Designing an antibody against a Microbacteriaceae transcription initiation protein

The binder, an antibody Fv, covers a largely helical surface on a transcription initiation protein from Microbacteriaceae, possibly one domain of it. The patch holds several acidic side chains, some exposed hydrophobic ones and two arginines.

Target sequence: MTHYLISFPSEAMVLSEEDFAIVVDTSHDVVREMRDAGVLVFAGGIDEGTPPVRVGADNAVSTGTYPQTVGLTGGFTVIDVATREEAVQWAARVAAGCRCTQELRAFHPDDLSRP

Starting design: VH: EVQLVQSGAEVKKPGASVKVSCKASGYTFTSYNMYWVRQAPGQGLEWIGEINPKKGGTNFNEKFKSRATLTVDTSTSTAYLELSSLRSEDTAVYYCARGLYLDYWGQGTLVTVSS VL: DIQMTQSPSSLSASVGDRVTITCKASQNILKYLAWFQQKPGKAPKGLIRSATTLESGVPSRFSGSGSGTDFTLTISSLQPEDFATYYCQQLFSLPYTFGQGTKVEIK

Predicted complex (target, then binder):
Amino acid sequence: MTHYLISFPSEAMVLSEEDFAIVVDTSHDVVREMRDAGVLVFAGGIDEGTPPVRVGADNAVSTGTYPQTVGLTGGFTVIDVATREEAVQWAARVAAGCRCTQELRAFHPDDLSRP
Amino acid sequence: EVQLVQSGAEVKKPGASVKVSCKASGYTFTSYNMYWVRQAPGQGLEWIGEINPKKGGTNFNEKFKSRATLTVDTSTSTAYLELSSLRSEDTAVYYCARGLYLDYWGQGTLVTVSS
Amino acid sequence: DIQMTQSPSSLSASVGDRVTITCKASQNILKYLAWFQQKPGKAPKGLIRSATTLESGVPSRFSGSGSGTDFTLTISSLQPEDFATYYCQQLFSLPYTFGQGTKVEIK
């Protein structure tokens, strides 16, 4: 079993305000489908109204992101499945529900990180 | 009252292009995506594509993607479908429709492609 | 693309009959299916959204059911104005494909 990250940046979603409300419903239904299948670990959107910060080991807080992660926005889904092929199939379902292409990344196995 | 009024019938030769207009009134034009659907004589409905009138983003049925262009003019609340490299099988009534649920439709524009 | 297959392609019925039209999706589309009515020379008109929800102004003799891959439109007592062609459409995955249509004719 391997954890996979399914994600998209906010800019990938090209929806007008009224159509977006409908796609919120379709994306939630796909999340429920994953939950009912027992593969869902987490799903959520980044709260873009809360500015990101960087936190140092001494609790120092500074505003902003690394330059490489300025676009780390949008939606994130973590699933736990047996194969990469299964993960691709779920990413395709998420892409349909969100009406945008999803990025798929694998996590390294780590028993300490399991819920 | 929501209305979608389309341009008049067109007769074209194979290889030409056609541009169909769809003028919207009675609602906030940028709040809904505009959809395009066609129907060949005596045939069923075929989804062509969509445009977000606020941001200009589009999605297409892959069948049309290389030949179809969707644009809007927000100052006149008008959407346009342009279809190039016309063939006889492109003879159809072309409809614009508002929103994901296609809740309001234009009256249709007959495009006839004949040699 | 998700294929939508309607049955039957046409049917003949009398006023007052119960009419049932089916629509089958090639993939699970959850509840994201719409039904449309089209009369000759007119644009389609929405009847049902989300498989079961009647559009505003649609008579209660129309009803929709189903989820996943198998969907049904039912007219409980056919009226003279219901002779038309009916289409289903999936609204789950781009492109949002239609069924081939079902023509309901006077017997």
């Amino acid at each position: 079993m391997t954890h996979y990250l399914i994600s998209f940046p906010s800019e990938a979603m090209v929806l007008s305000e009224e159509d977006f409300a409908i796609v919120v419903d379709t994306s939630h239904d796909v999340v429920r489908e994953m939950r009912d299948a027992g593969v869902l670990v987490f799903a959520g959107g980044i709260d873009e109204g809360t500015p990101p910060v960087r936190v140092g080991a001494d609790n120092a807080v500074s505003t902003g992101t690394y330059p490489q992660t300025v676009g780390l926005t949008g939606g994130f889904t973590v699933i736990d499945v047996a194969t990469r092929e299964e993960a691709v199939q779920w990413a395709a379902r998420v892409a349909a529900g969100c009406r945008c292409t999803q990025e798929l990344r694998a996590f390294h196995p780590d028993d300490l990180s399991r819920p | 009252e929501v209305q979608l009024v389309q341009s008049g019938a067109e007769v074209k030769k194979p290889g030409a292009s056609v541009k169909v207009s769809c003028k919207a009134s009675g609602y906030t034009f940028t709040s809904y995506n505009m959809y395009w659907v066609r129907q060949a004589p005596g045939q069923g409905l075929e989804w062509i594509g969509e445009i977000n009138p606020k941001k200009g983003g589009t999605n297409f049925n892959e069948k049309f993607k290389s030949r179809a262009t969707l644009t809007v003019d927000t100052s006149t609340s008008t959407a346009y479908l342009e279809l190039s490299s016309l063939r006889s099988e492109d003879t159809a009534v072309y409809y614009c429709a508002r929103g994901l649920y296609l809740d309001y439709w234009g009256q249709g524009t007959l495009v006839t492609v004949s040699s | 693309d998700i294929q939508m297959t309607q049955s039957p392609s046409s049917l003949s019925a009398s006023v007052g009959d119960r009419v049932t039209i089916t629509c089958k999706a090639s993939q699970n589309i959850l509840k994201y299916l719409a039904w449309f009515q089209q009369k000759p020379g007119k644009a389609p008109k929405g009847l049902i959204r989300s498989a079961t929800t009647l559009e505003s102004g649609v008579p209660s003799r129309f009803s929709g059911s189903g989820s996943g891959t198998d969907f049904t439109l039912t007219i409980s007592s056919l009226q003279p104005e219901d002779f038309a062609t009916y289409y289903c459409q999936q609204l789950f995955s781009l492109p949002y494909t239609f069924g081939q249509g079902t023509k309901v004719e006077i017997k």

All structures and binding effects here are computed estimates, untested by experiment. Binder residues are marked VH or VL and numbered sequentially along each chain; all others belong to the target. Each variant is built on and compared with the incumbent, the best design so far.

What happens with VH N52S and VL Y32A? VH N52 rests on V14 and hydrogen-bonds to the L15 backbone, while VL Y32 lies on T26 and bonds to D25 and D29.

Result: The pair is predicted to be tolerated, and the incumbent stays. The serine only grazes the target and the alanine loses contact. VL L30 gains packing on V30, which may partly compensate.

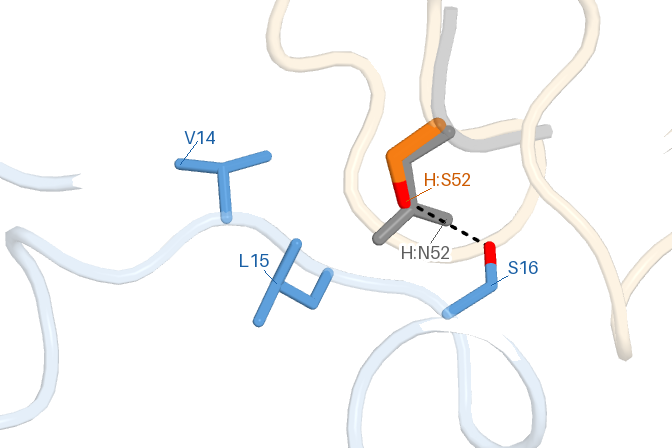
VH N52S beside target V14, L15 and S16, with the old side chain gray, the new orange and the target blue. These views use one predicted model apiece and draw its polar contacts as dashes; the text follows the consensus of the predictions, so the two can differ.

What about VH N33S, VL L30F and VL Y32A? VH N33 hydrogen-bonds to S16 and D19, and both VL residues lie against D29.

Result: Predicted binding is much weaker, with no reliable pose. Disturbing the VH N33 bonds is a plausible cause, but no swap is isolated.

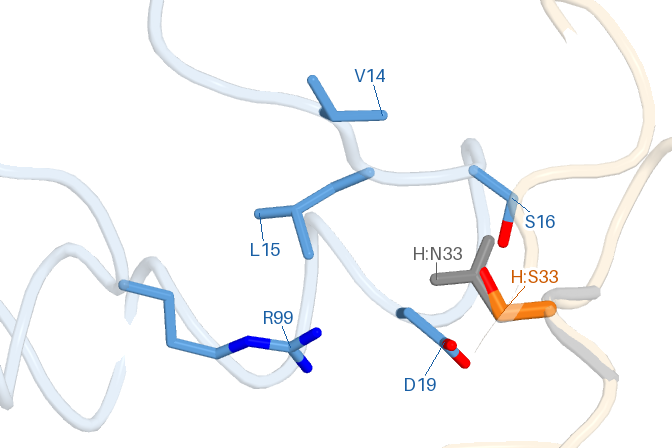
VH N33S, overlaid on the earlier pose, near target S16 and D19.

How does VH G99D fare, where the glycine only brushes D19?

Result: The prediction is essentially unchanged. The aspartate also just brushes D19, perhaps too lightly for their like charges to matter.

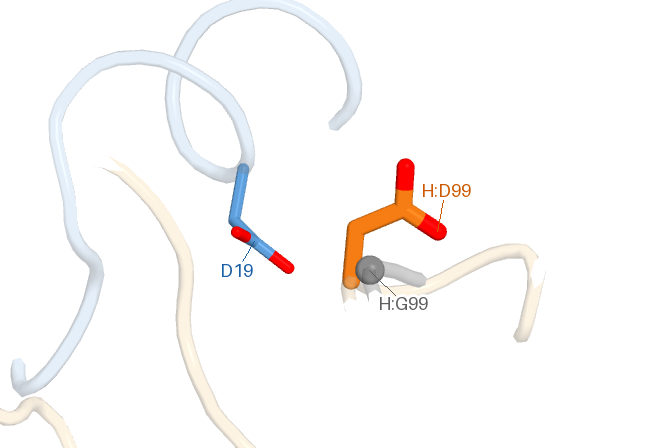
VH G99D near target D19.

What if VH G99I, again beside D19, accompanies VL Y32V, replacing the tyrosine on D25, T26 and D29?

Result: This variant falls far behind in the prediction and has no dependable placement. Branched side chains may fit poorly at either site.

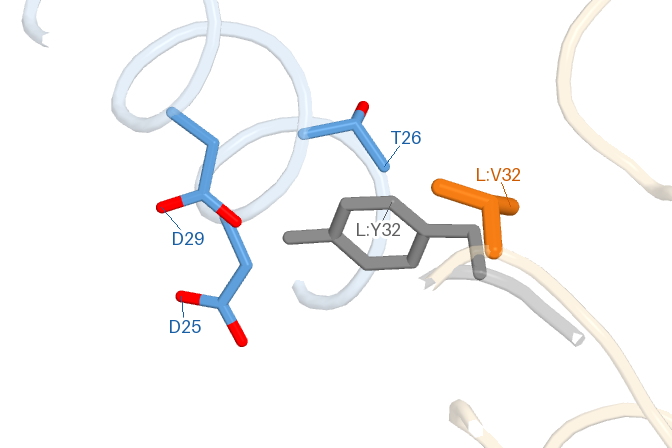
VL Y32V, overlaid on the earlier pose, near target D25, T26 and D29.

What does VH N52R do in place of the asparagine touching V14 and L15?

Result: The modelled interaction gets stronger, making this the incumbent. The arginine packs along V14 and L15 and hydrogen-bonds to the M13 backbone. Its length probably lets it cover more of this loop.

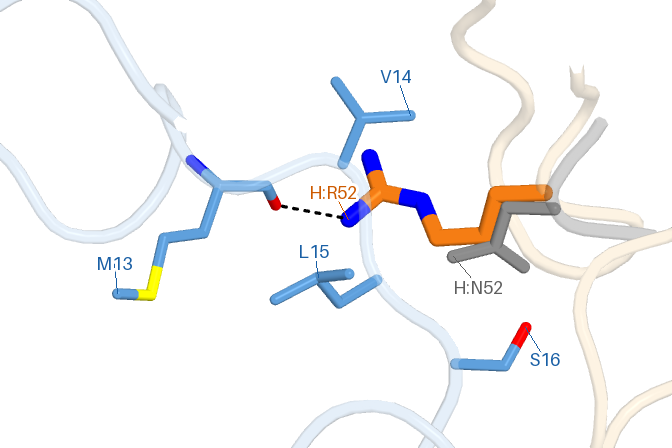
VH N52R along target M13 to S16.

How do VH S31K, VL Y32K and VL F92T do together? VH S31 shares a backbone hydrogen bond with E18, VL Y32 contacts D25, T26 and D29, and VL F92 covers V30, R93 and A96.

Result: They are predicted to be very damaging, leaving the pose uncertain. Lysines might seem suited to an acidic surface, but losing two aromatic rings may outweigh that.

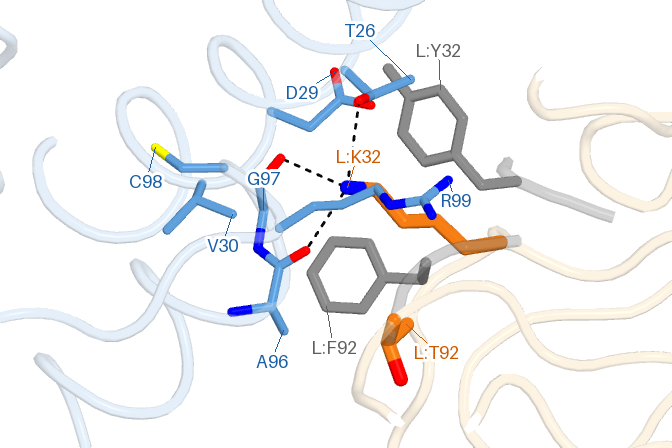
VL Y32K and F92T near target T26, D29, V30 and A96.

What follows from VH R52N with VL L33F and L94P? The arginine holds M13 through L15; neither leucine has a steady contact.

Result: Predicted binding is weaker. The asparagine retains only V14 packing, and the new VL residues stay off the target. The lost loop contacts are a likely cause, though the VL swaps could contribute.

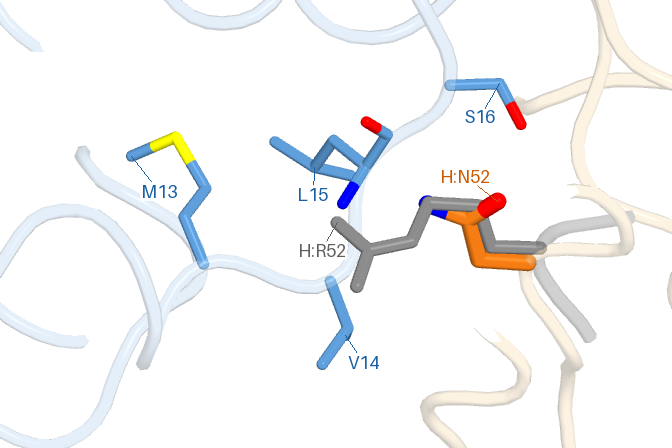
VH R52N beside target M13 to S16.

And VH S31D with VL E55L? The serine's backbone bonds to E18, whereas the glutamate has no lasting target contact.

Result: The modelled interaction gets far weaker, and no clear pose emerges. The contacts do not reveal which swap is responsible.

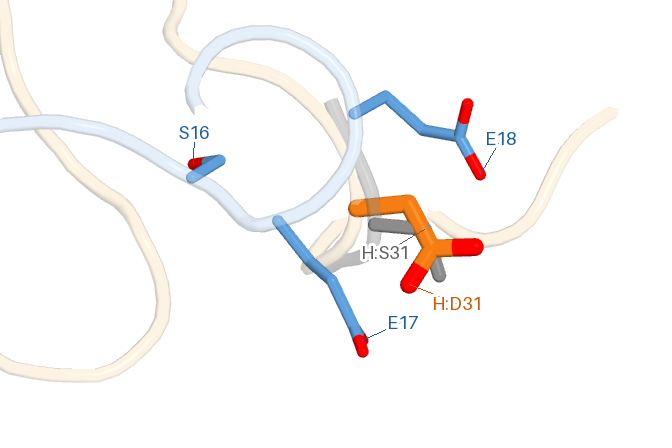
VH S31D near target S16, E17 and E18.

What of VH R52F and VL N28Q? The arginine lines the M13 to L15 loop, and the backbone of VL N28 bonds to R93.

Result: The pair comes out far behind in the prediction, without a trustworthy pose. Phenylalanine cannot supply arginine's hydrogen bond and may be awkwardly shaped here, but the glutamine's role is unknown.

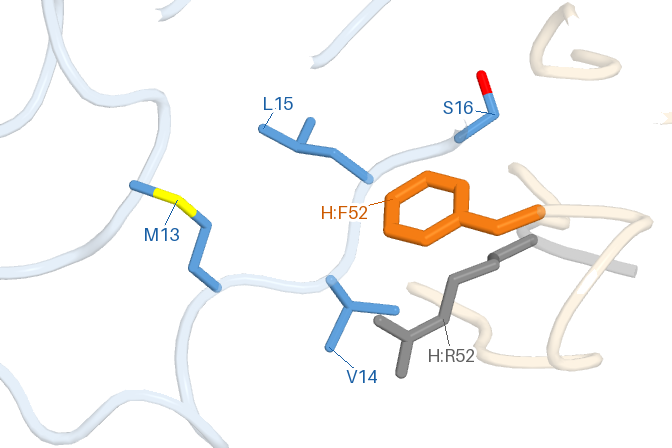
VH R52F beside target M13 to S16.

Do VH T30V and Y35F matter? In the incumbent, the threonine lightly touches S16 and the tyrosine D19.

Result: They are predicted to be damaging. Valine still grazes S16, while phenylalanine grazes R99. Both remove a hydroxyl, and the tyrosine's may matter, since it bonds to D19 in the starting model.

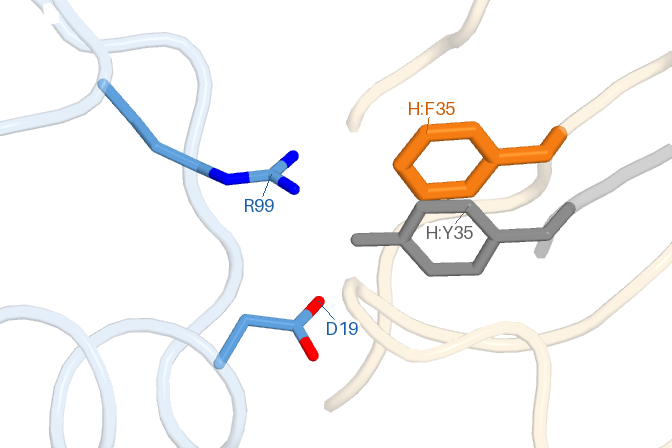
VH Y35F near target D19 and R99.

What if VH T30V, at the edge of S16, comes with VH L100S? The leucine packs on D19 and I22 and bonds to D19 through its backbone.

Result: Predicted binding is much weaker. Serine bonds to E18 and R99 instead, valine loses contact, and VH N33 gives up backbone bonds to V14 and S16. New polar contacts elsewhere apparently cannot offset these losses and the missing I22 packing.

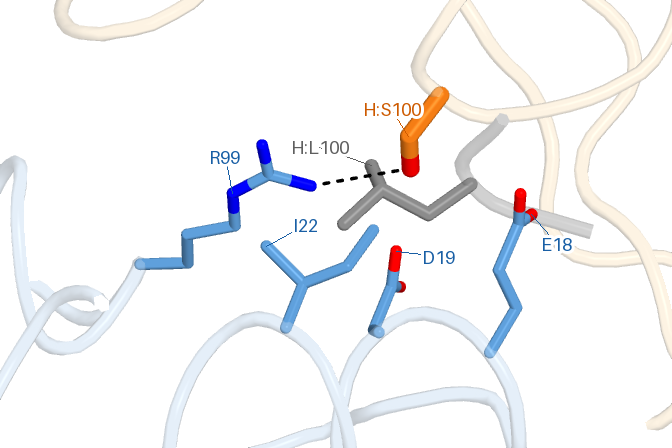
VH L100S among target E18, D19, I22 and R99.

How do VH G99L, VH L100I and VL L30S fare? The glycine skims D19, VH L100 packs on D19 and I22, and VL L30 rests on D29.

Result: The modelled interaction weakens sharply, and the pose is unresolved. Added bulk and altered branching in the VH loop could crowd D19, though three swaps cloud the cause.

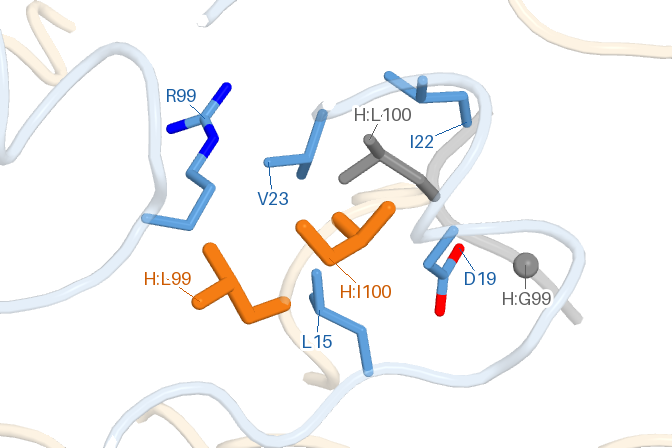
VH L100I and G99L near target D19 and I22.

What happens when VH S31D, at the E18 backbone bond, joins VL Y32F, replacing the tyrosine bonded to D25, T26 and D29?

Result: The prediction stays about level. The aspartate keeps its backbone bond despite the like charges of E17 and E18. Phenylalanine packs on T26, V30, A96 and G97, perhaps trading hydrogen bonds for hydrophobic contact. The earlier VH S31D setback therefore points toward VL E55L or that particular pairing.

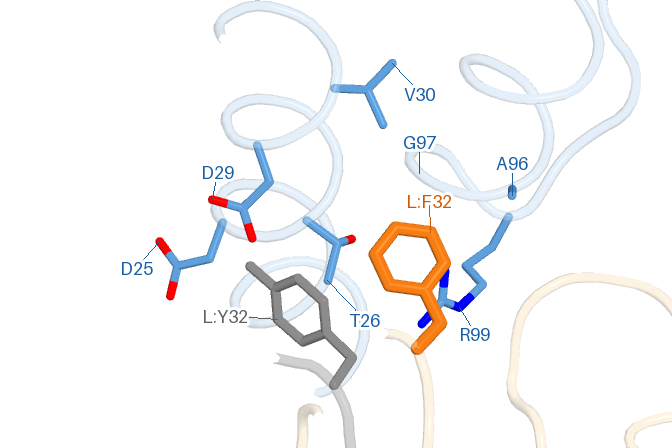
VL Y32F near target T26, D29, V30, A96 and G97.

What about VH E50R, VH G99R and VL F92L? VH E50 grazes V14, VH G99 grazes D19, and VL F92 lies across V30, R93 and A96.

Result: Predicted binding drops steeply, with no convincing pose. VH E50 forms a salt bridge with R99 in the starting model, so charge reversal may hurt, as may crowding or the lost ring.

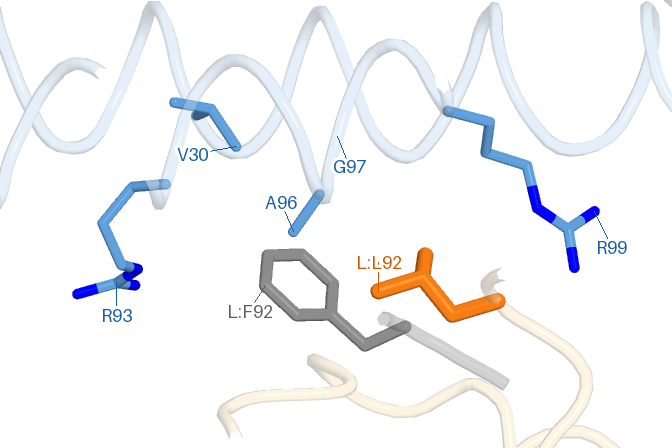
VL F92L near target V30, R93 and A96.

How does VH S31D do with VL S93Y? The VH serine bonds to the E18 backbone, and the VL serine hardly reaches A96.

Result: The pair comes out ahead in the prediction and becomes the incumbent. Tyrosine bonds to R93 and packs on R93 and A96, while aspartate keeps the backbone bond. VH R52 gains a salt bridge with D19, and VH N33 shifts bonds from V14 and S16 toward D19. The tyrosine's added coverage probably helps, though it is not tested alone.

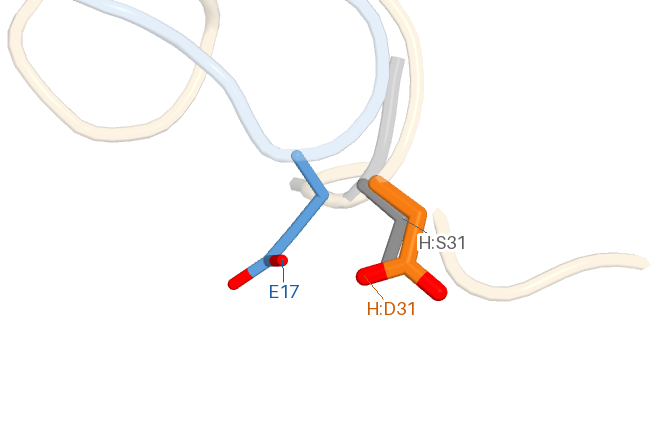
VH S31D near target E17, with the old binder overlaid on the new pose.

What do VL L30N, P95T and Y96F bring? The leucine packs on D29, the proline makes no steady contact, and the tyrosine brushes R99.

Result: They are predicted to be advantageous, and the incumbent now carries them. Asparagine bonds to E33, phenylalanine packs on R99, and threonine stays clear. VH N33 regains its V14 and S16 bonds, while VH R52 loses its salt bridge. A polar residue at this acidic edge and closer R99 packing may both contribute.

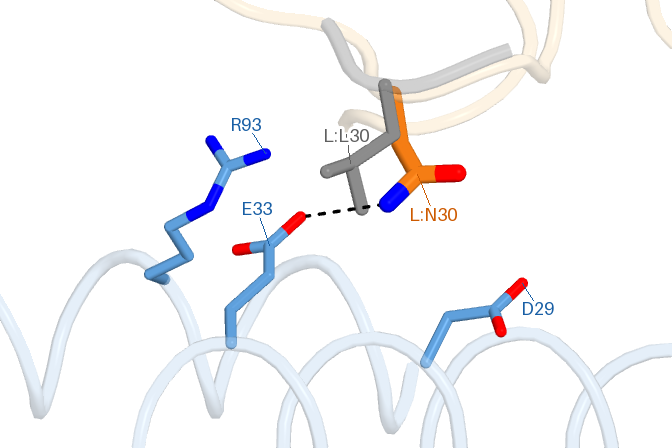
VL L30N near target D29, E33 and R93.

What about VH R52S, VL N30F and VL Y93G? The arginine spans M13 to S16, the asparagine bonds to E33, and the tyrosine contacts R93 and A96.

Result: Predicted binding barely moves, so the incumbent remains. Serine bonds to S16, phenylalanine packs on D29, V30 and E33, and the glycine backbone bonds to R99. These contacts, with a new bond from VL Q27 to R93, seem to balance the losses.

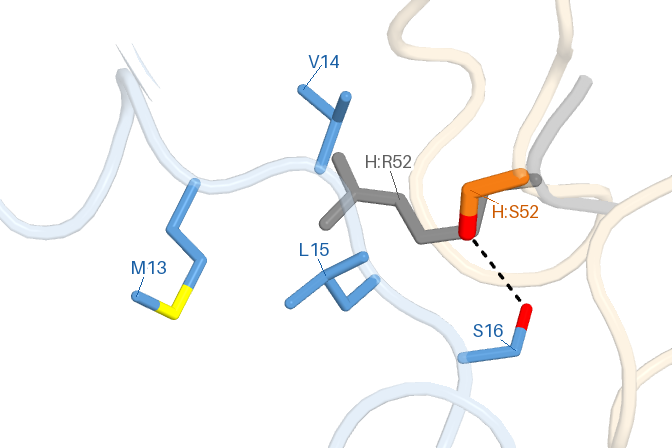
VH R52S beside target M13 to S16.

What does VL K31H do, where the lysine forms a salt bridge with D29?

Result: The modelled interaction gets weaker. Histidine scarcely reaches D29, and a bond to R93 passes from VL N28 to VL N30. Shorter and mostly uncharged, histidine probably cannot sustain the salt bridge.

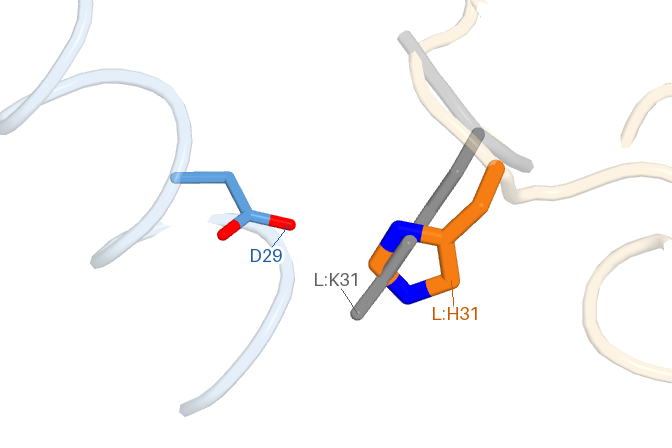
VL K31H near target D29.

The best design carries VH S31D and N52R with VL L30N, S93Y, P95T and Y96F. Its predicted binding is far stronger than the start's, and its interface is confidently modelled.

Final design: VH: EVQLVQSGAEVKKPGASVKVSCKASGYTFTDYNMYWVRQAPGQGLEWIGEIRPKKGGTNFNEKFKSRATLTVDTSTSTAYLELSSLRSEDTAVYYCARGLYLDYWGQGTLVTVSS VL: DIQMTQSPSSLSASVGDRVTITCKASQNINKYLAWFQQKPGKAPKGLIRSATTLESGVPSRFSGSGSGTDFTLTISSLQPEDFATYYCQQLFYLTFTFGQGTKVEIK

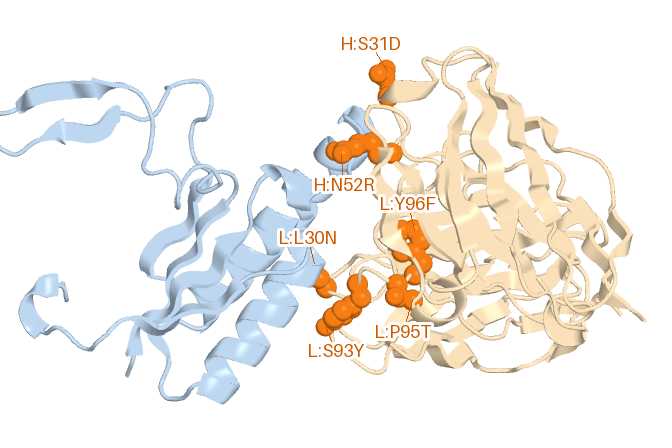
The final complex, with the target pale blue, the binder pale orange and changed side chains as orange spheres.

What does this target want from a binder? Around target M13 to I22, the predictions favor arginine at VH 52, hydrogen-bonding side chains at VH N33 and Y35, and hydrophobic packing from VH L100 and Y101. Along the acidic helix, they favor VL K31 opposite D29, with VL N30 at E33 as one workable choice. Aromatic rings at VL 92, 93 and 96 suit the surface around V30, R93, A96 and R99, and VH E50 complements the charge of R99.

There is some latitude: serine at VH 52, alanine or phenylalanine at VL 32, and glycine at VL 93 all appear in tolerated combinations. The predictions argue against trading VL K31 for histidine. They also caution against bulky residues at VH 99 and against replacing VH N33, VH Y35, VH L100 or VL F92, although those warnings rest on combined swaps.